Substitutions in a minibinder against YjcQ

The binder covers a mostly nonpolar patch of strands on the YjcQ protein of Pelotomaculum, along with the adjoining loops and parts of nearby helices.

Target sequence: MSNEDKVLLAIFDESKKDSPNISQEITKEKLNMDLDEFNIALKKLSDLELIKGANIILSSGNIVAVFTKNISITDTGKEYVSKNLL

Starting binder, a 77-residue minibinder: NNEEEFDFSDEEKEEILKKVAYVIYKAGIDNGFDDAEQLEELRKQGENGTAEEVIKAFDKYGINPKAAIKFYLELVQ

The predicted pose of the binder on its target:
């Protein structure tokens, strides 16, 4: 299971809760990833439009920051989870 | 190990980290990011934070310190 698949599944599972808090619950620590793995996964998900609202600062091809407060899964992301990850 | 130690004191490293936090805050504002609480914390840490507080904020908000310092150094040159 790729890192981006793990992150997307975690976001999907959190989105189903009564009071979701993606930025608090979907963290590199809880997913046992290092920062680069986590941020690369989020950028891939964003580029594929499986999530939206990830605010990314890039510099010289490097991910400087990924702000996650406003992340949500898209309909395309839910479809991907249903077809590939469940 | 040697290049970093020879260039800067602990106080200078702290000031650089604070400036990095502020630059990331400014980049977020300039890009219209709506992560208001995270950006406001970066602004506060850039004004009054210790090095330890800034690093803790970086870790909390998914900021890569090496990439962030490089970003800052490229801006000031």
């Amino acid at each position: 299971m790729s890192n981006e698949d793990k992150v997307l599944l975690a976001i999907f599972d959190e989105s189903k809760k009564d009071s979701p808090n993606i930025s608090q619950e979907i963290t590199k620590e809880k997913l046992n990833m290092d920062l680069d793995e986590f941020n690369i996964a989020l950028k891939k998900l964003s580029d594929l439009e499986l999530i939206k609202g990830a605010n990314i600062i890039l510099s010289s091809g490097n991910i400087v920051a990924v702000f996650t407060k406003n992340i949500s899964i898209t309909d395309t992301g839910k479809e991907y989870v249903s077809k590939n990850l469940l | 190990n040697n290049e970093e130690e020879f260039d800067f004191s602990d106080e200078e490293k702290e000031e650089i980290l604070k400036k990095v936090a502020y630059v990331i805050y400014k980049a977020g504002i300039d890009n219209g990011f709506d992560d208001a609480e995270q950006l406001e914390e970066l602004r506060k840490q850039g004004e009054n934070g210790t090095a330890e507080e800034v690093i803790k904020a970086f870790d909390k908000y998914g900021i890569n310190p090496k990439a962030a310092i490089k970003f800052y150094l490229e801006l000031v040159q």

The target's strands present I57, V64, A65 and F67, bordered by polar residues such as K28, D36, N39, N55, K69 and N70. All structures and outcomes here are computed, so they predict binding and do not measure it. Each candidate carries substitutions in the binder and is compared with the working design, the best one so far.

What does G28A do in the binder's first helix?

Result: It underperforms the starting design in silico by a wide margin. The glycine only grazes target I57, and with alanine the model finds no reliable binding arrangement. There may be no room for even a methyl group, although no contacts are available to confirm this.

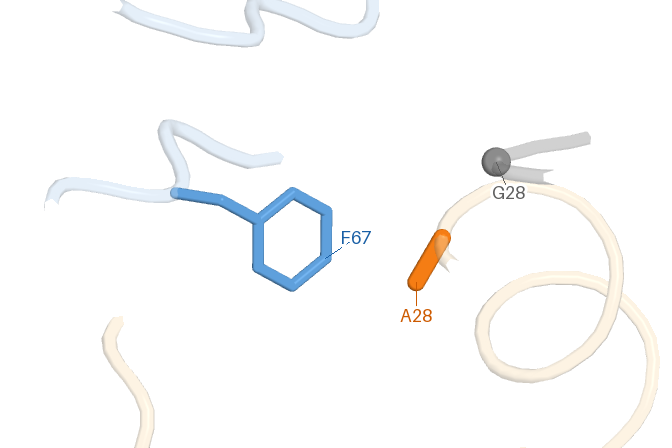
G28A near target F67, with the old side chain in gray, the new one in orange and target residues in blue. Dashes in these pictures mark polar contacts in a single prediction; the text counts only contacts that most of the models share.

How does I24V, in the same helix, fare?

Result: This candidate outperforms the starting design in silico and becomes the working design. Isoleucine rests against target V64, whereas valine, a carbon smaller, lightly brushes target I57, V64, A65 and F67. The shorter side chain may let the helix settle more comfortably over the strands.

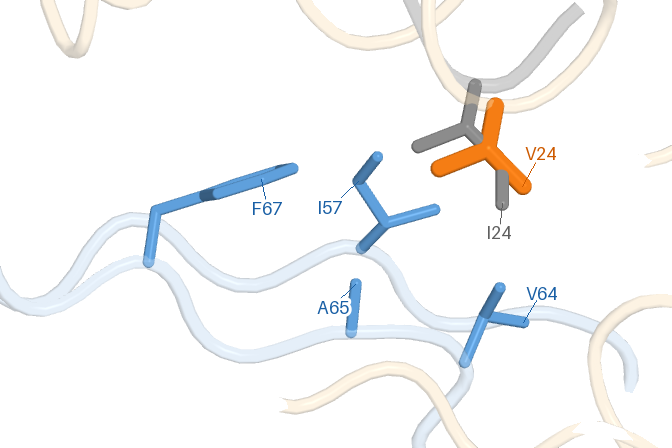
I24V with target I57, V64, A65 and F67.

What follows from Q38M in the second helix?

Result: The candidate underperforms heavily in silico. Methionine lies against target F67, as glutamine does, but the surroundings shift. Binder I63 gains contact with target F67, and binder N64 with target L35. Binder F33 leaves target I56, while binder D35 loses its hydrogen bond to target N55 and its contact with F67. These changes do not clearly identify the cause.

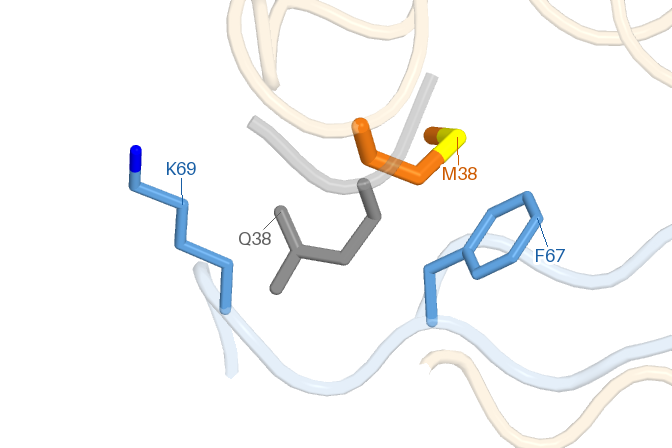
Q38M with target F67 and K69.

What is the effect of F33L, in the loop after the first helix?

Result: In silico, it falls far below the working design. Phenylalanine spans target N55, I56, I57 and F67, while leucine reaches only F67. Binder D35 also loses its hydrogen bonds to target N55 and the K69 backbone. The broad ring probably both covers the strands and holds its own loop in position.

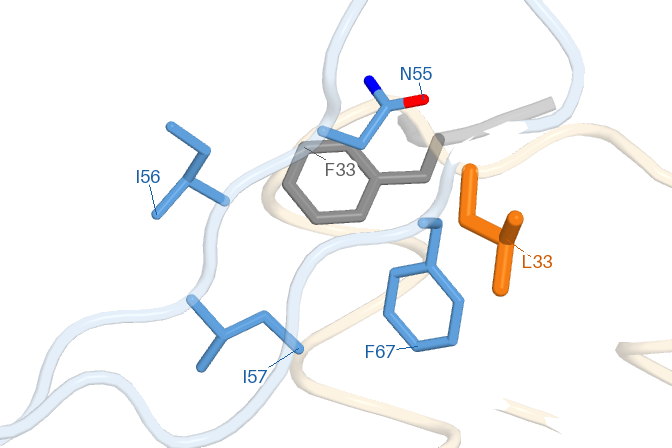
F33L with target N55, I56, I57 and F67.

How does I63V compare, in the loop between the third and fourth helices?

Result: It outperforms the working design in silico and is carried forward with I24V. Both side chains sit against target A65, so the contacts do not explain the gain. Valine keeps the branched, nonpolar character and may simply fit with less crowding.

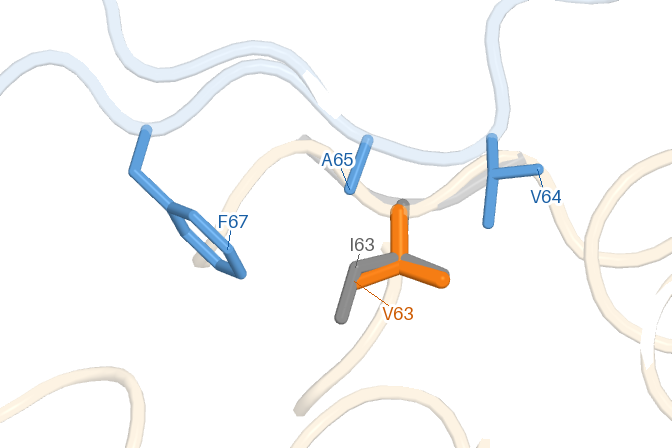
I63V with target V64, A65 and F67.

What happens with L39K in the second helix?

Result: The candidate underperforms badly in silico. Leucine lies against target F67, and the lysine version cannot be placed on the target with confidence. Burying a charge beside that ring without a partner is a likely cost.

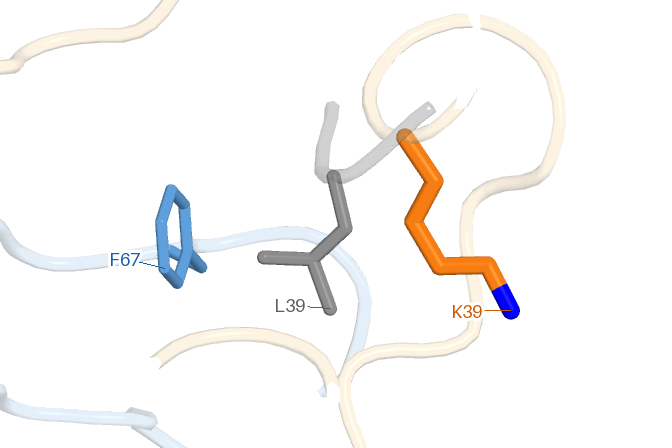
L39K with target F67.

What comes of pairing a helix substitution with a loop substitution in Q38M/N64R?

Result: The pair underperforms by a large margin in silico, and no dependable complex emerges. In the working design, binder Q38 touches target F67, while binder N64 hydrogen-bonds to target D36 and pairs backbone to backbone with target V64. Arginine might be too long for that spot, but Q38M has already fared poorly alone, so the loss cannot be assigned to N64R.

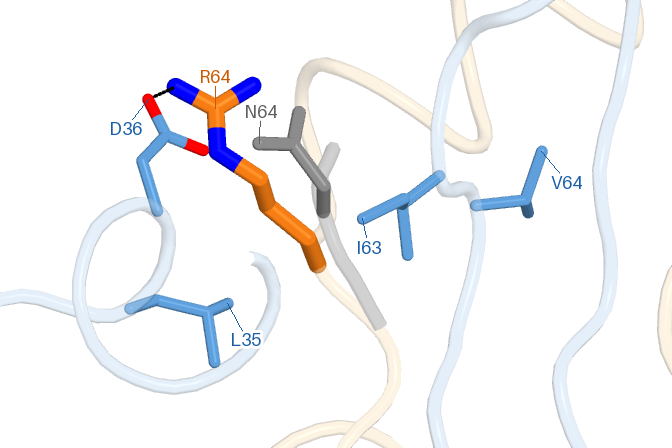
N64R with target L35, D36, I63 and V64.

How does Q38M fare alone, now that I63V is present?

Result: Again it underperforms severely in silico. Methionine keeps glutamine's contact with target F67, and binder Y61 and V63 join it there. As before, binder F33 loses target I56, and binder D35 loses target N55 and F67. More nonpolar contact around the ring is evidently not enough by itself.

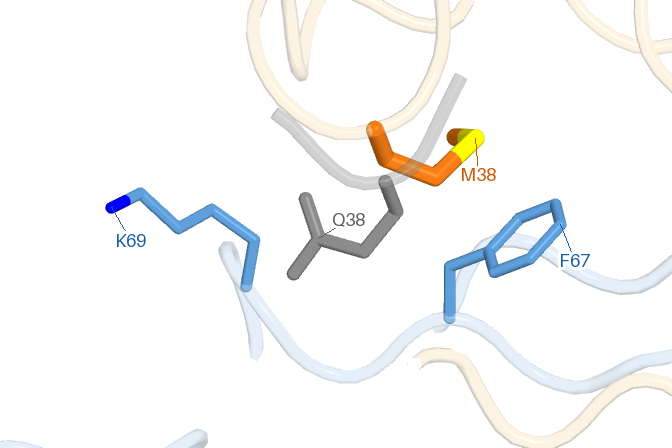
Q38M with target F67 and K69.

What does D34E do in the loop after the first helix?

Result: It underperforms the working design in silico. Aspartate hydrogen-bonds to target N70, whereas glutamate only skims target N55 and N70. The charge is unchanged, so the extra methylene probably carries the carboxylate out of bonding position.

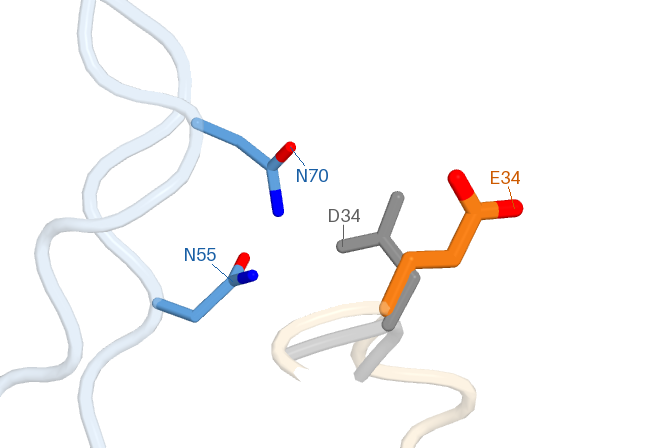
D34E with target N55 and N70.

What is the outcome of A27E in the first helix?

Result: The candidate is about level with the working design in silico and is not adopted. Alanine and glutamate both touch target I57. Presumably the base of the glutamate supplies that contact while its charge points toward solvent.

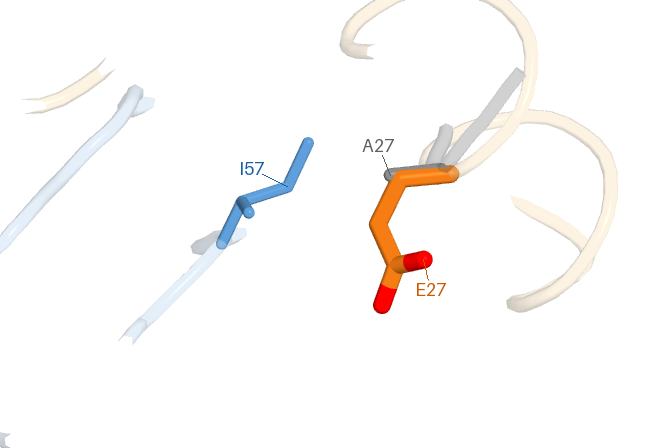
A27E with target I57.

How does N64S, in the loop before the fourth helix, compare?

Result: Predicted binding is essentially unchanged, and asparagine stays. Serine preserves both the hydrogen bond to target D36 and the backbone pairing with target V64. A hydroxyl appears to serve as well as an amide as a donor to the aspartate.

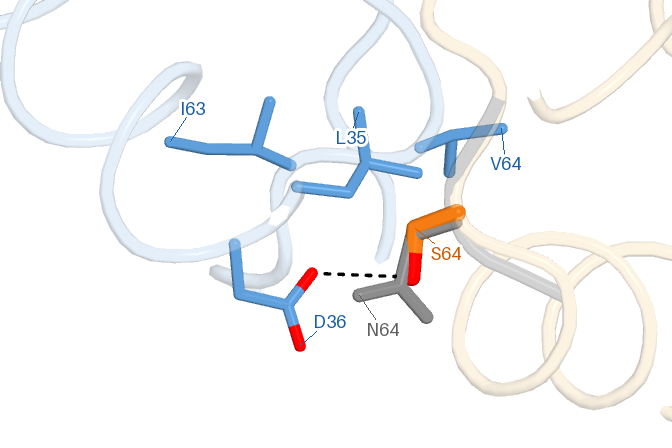
N64S with target L35, D36, I63 and V64.

What follows from the loop substitution F33I?

Result: It underperforms sharply in silico. Phenylalanine covers target N55, I56, I57 and F67, but isoleucine yields no trustworthy placement of the binder. Taken with F33L, this suggests that the site needs the size and flat shape of a ring as well as nonpolar character.

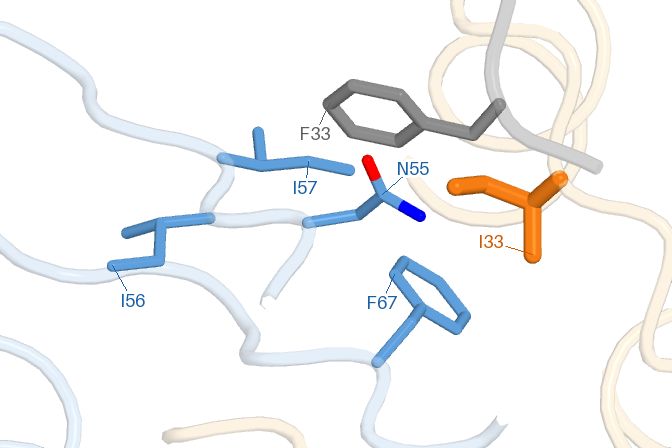
F33I with target N55, I56, I57 and F67.

What does D35E do in the same loop?

Result: In silico, the candidate underperforms the working design. Aspartate hydrogen-bonds to target N55 and the K69 backbone, and rests against target F67 and K69. Glutamate keeps all but the bond to the backbone, and adds a hydrogen bond to target N70 and closer contact with N55. The exchange may be a poor one, or the longer chain may cost more to hold still.

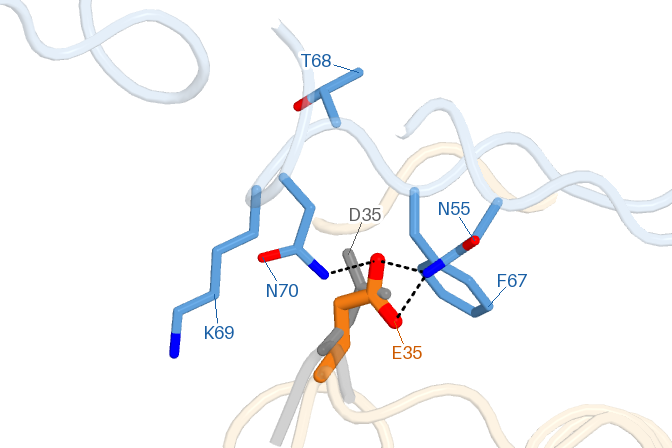
D35E with target N55, F67, T68, K69 and N70.

What is the effect of D34N, one position earlier?

Result: It roughly matches the working design in silico, which keeps its aspartate. Asparagine retains the hydrogen bond to target N70 and adds one to target N55. Alongside D34E, this suggests that length matters more here than charge.

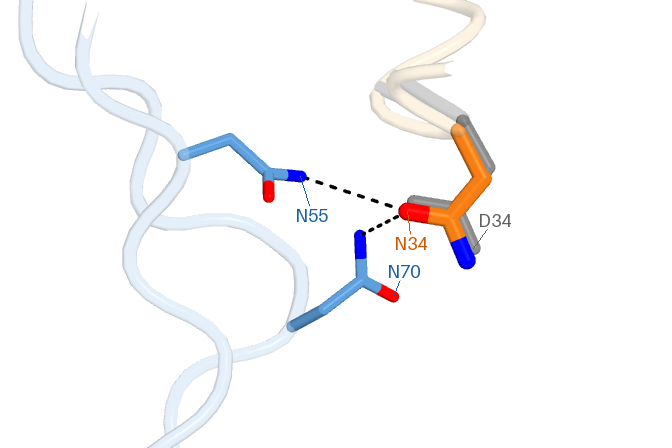
D34N with target N55 and N70.

How does F33V/G62F, which alters both interface loops, fare?

Result: The pair underperforms by a wide margin in silico. Binder V33 touches target N55 and F67 but gives up I56 and I57. Binder F62 keeps glycine's backbone hydrogen bonds to target N39 and V66, and lies against target T27, K28, L35, F38 and T68. Elsewhere, binder N31 replaces A27 against target I57, and binder D35 loses target N55 and F67. The other results at position 33 make F33V a suspect, but neither substitution is tested alone.

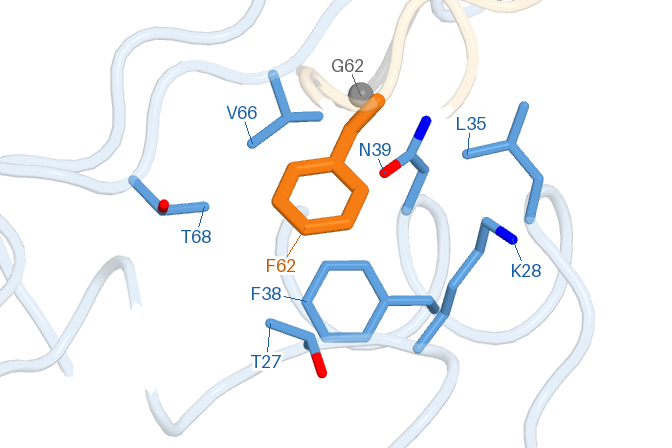
G62F with target T27, K28, L35, F38, N39, V66 and T68.

What comes of Q38M/G62N, in the second helix and the loop after the third?

Result: This pair outperforms the working design in silico and takes its place. Methionine stays against target F67, as glutamine does. Binder N62 keeps glycine's backbone bonds to target N39 and V66, while its side chain meets target F38 and hydrogen-bonds to the V66 backbone. Binder Y61 gains target F67, and binder D59 gains a backbone bond to target K28. Binder D34 now holds target N70 through its backbone, binder F33 loses target I56, and binder D35 loses its bond to target N55.

Q38M alone does far worse in this same background, so adding G62N makes the difference, plausibly by anchoring the loop to the target's strand. Whether methionine helps once asparagine is present remains unknown.

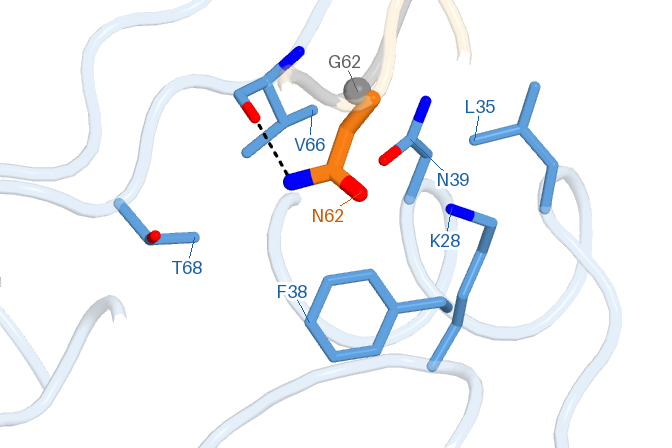
G62N with target K28, L35, F38, N39, V66 and T68.

What happens with D7G, in the loop near the binder's N-terminus?

Result: The two designs perform about equally in silico, and D7G is not retained. Neither residue makes lasting contact with the target, which fits the lack of effect.

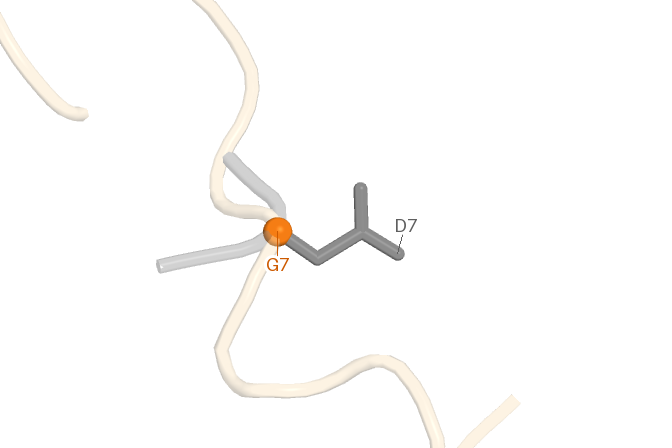
D7G, with no target residue close enough to be drawn.

The best design overall carries I24V/Q38M/G62N/I63V. It far outperforms the starting design in silico, and its interface is predicted with confidence.

Final binder: NNEEEFDFSDEEKEEILKKVAYVVYKAGIDNGFDDAEMLEELRKQGENGTAEEVIKAFDKYNVNPKAAIKFYLELVQ

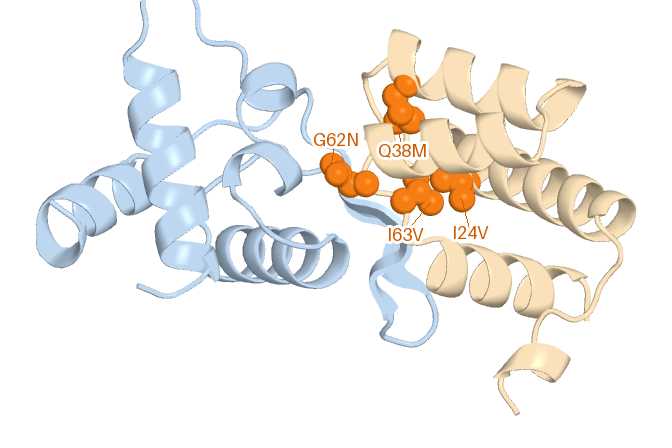
The whole final complex, with the target in pale blue, the binder in pale orange and the side chains that differ from the start as orange spheres.

The predictions favor a binder that covers the target's strands with closely fitted nonpolar side chains. Binder F33 spans target N55, I57 and F67, and binder M38, Y61 and V63 also gather around F67. Binder A27 meets target I57, and binder A67 and F71 cover target V64. The preferred choices are a phenylalanine ring at 33, glycine at 28, leucine at 39, and valine over isoleucine at 24 and 63.

Around this center, the predictions favor short polar side chains in the binder: asparagine at 62 to bond with the target's V66 backbone, asparagine or serine at 64 facing target D36, aspartate or asparagine at 34, and aspartate at 35. The backbones of binder residues 62 and 64 pair with the target's strand. Binder D59 forms a salt bridge with target K28, and binder E74 hydrogen-bonds to target S59 and S60, though neither is varied here.

The modelled results argue against smaller aliphatic residues at binder position 33, added bulk at 28, lysine at 39, glutamate at 34 or 35, and methionine at 38 unless asparagine at 62 accompanies it.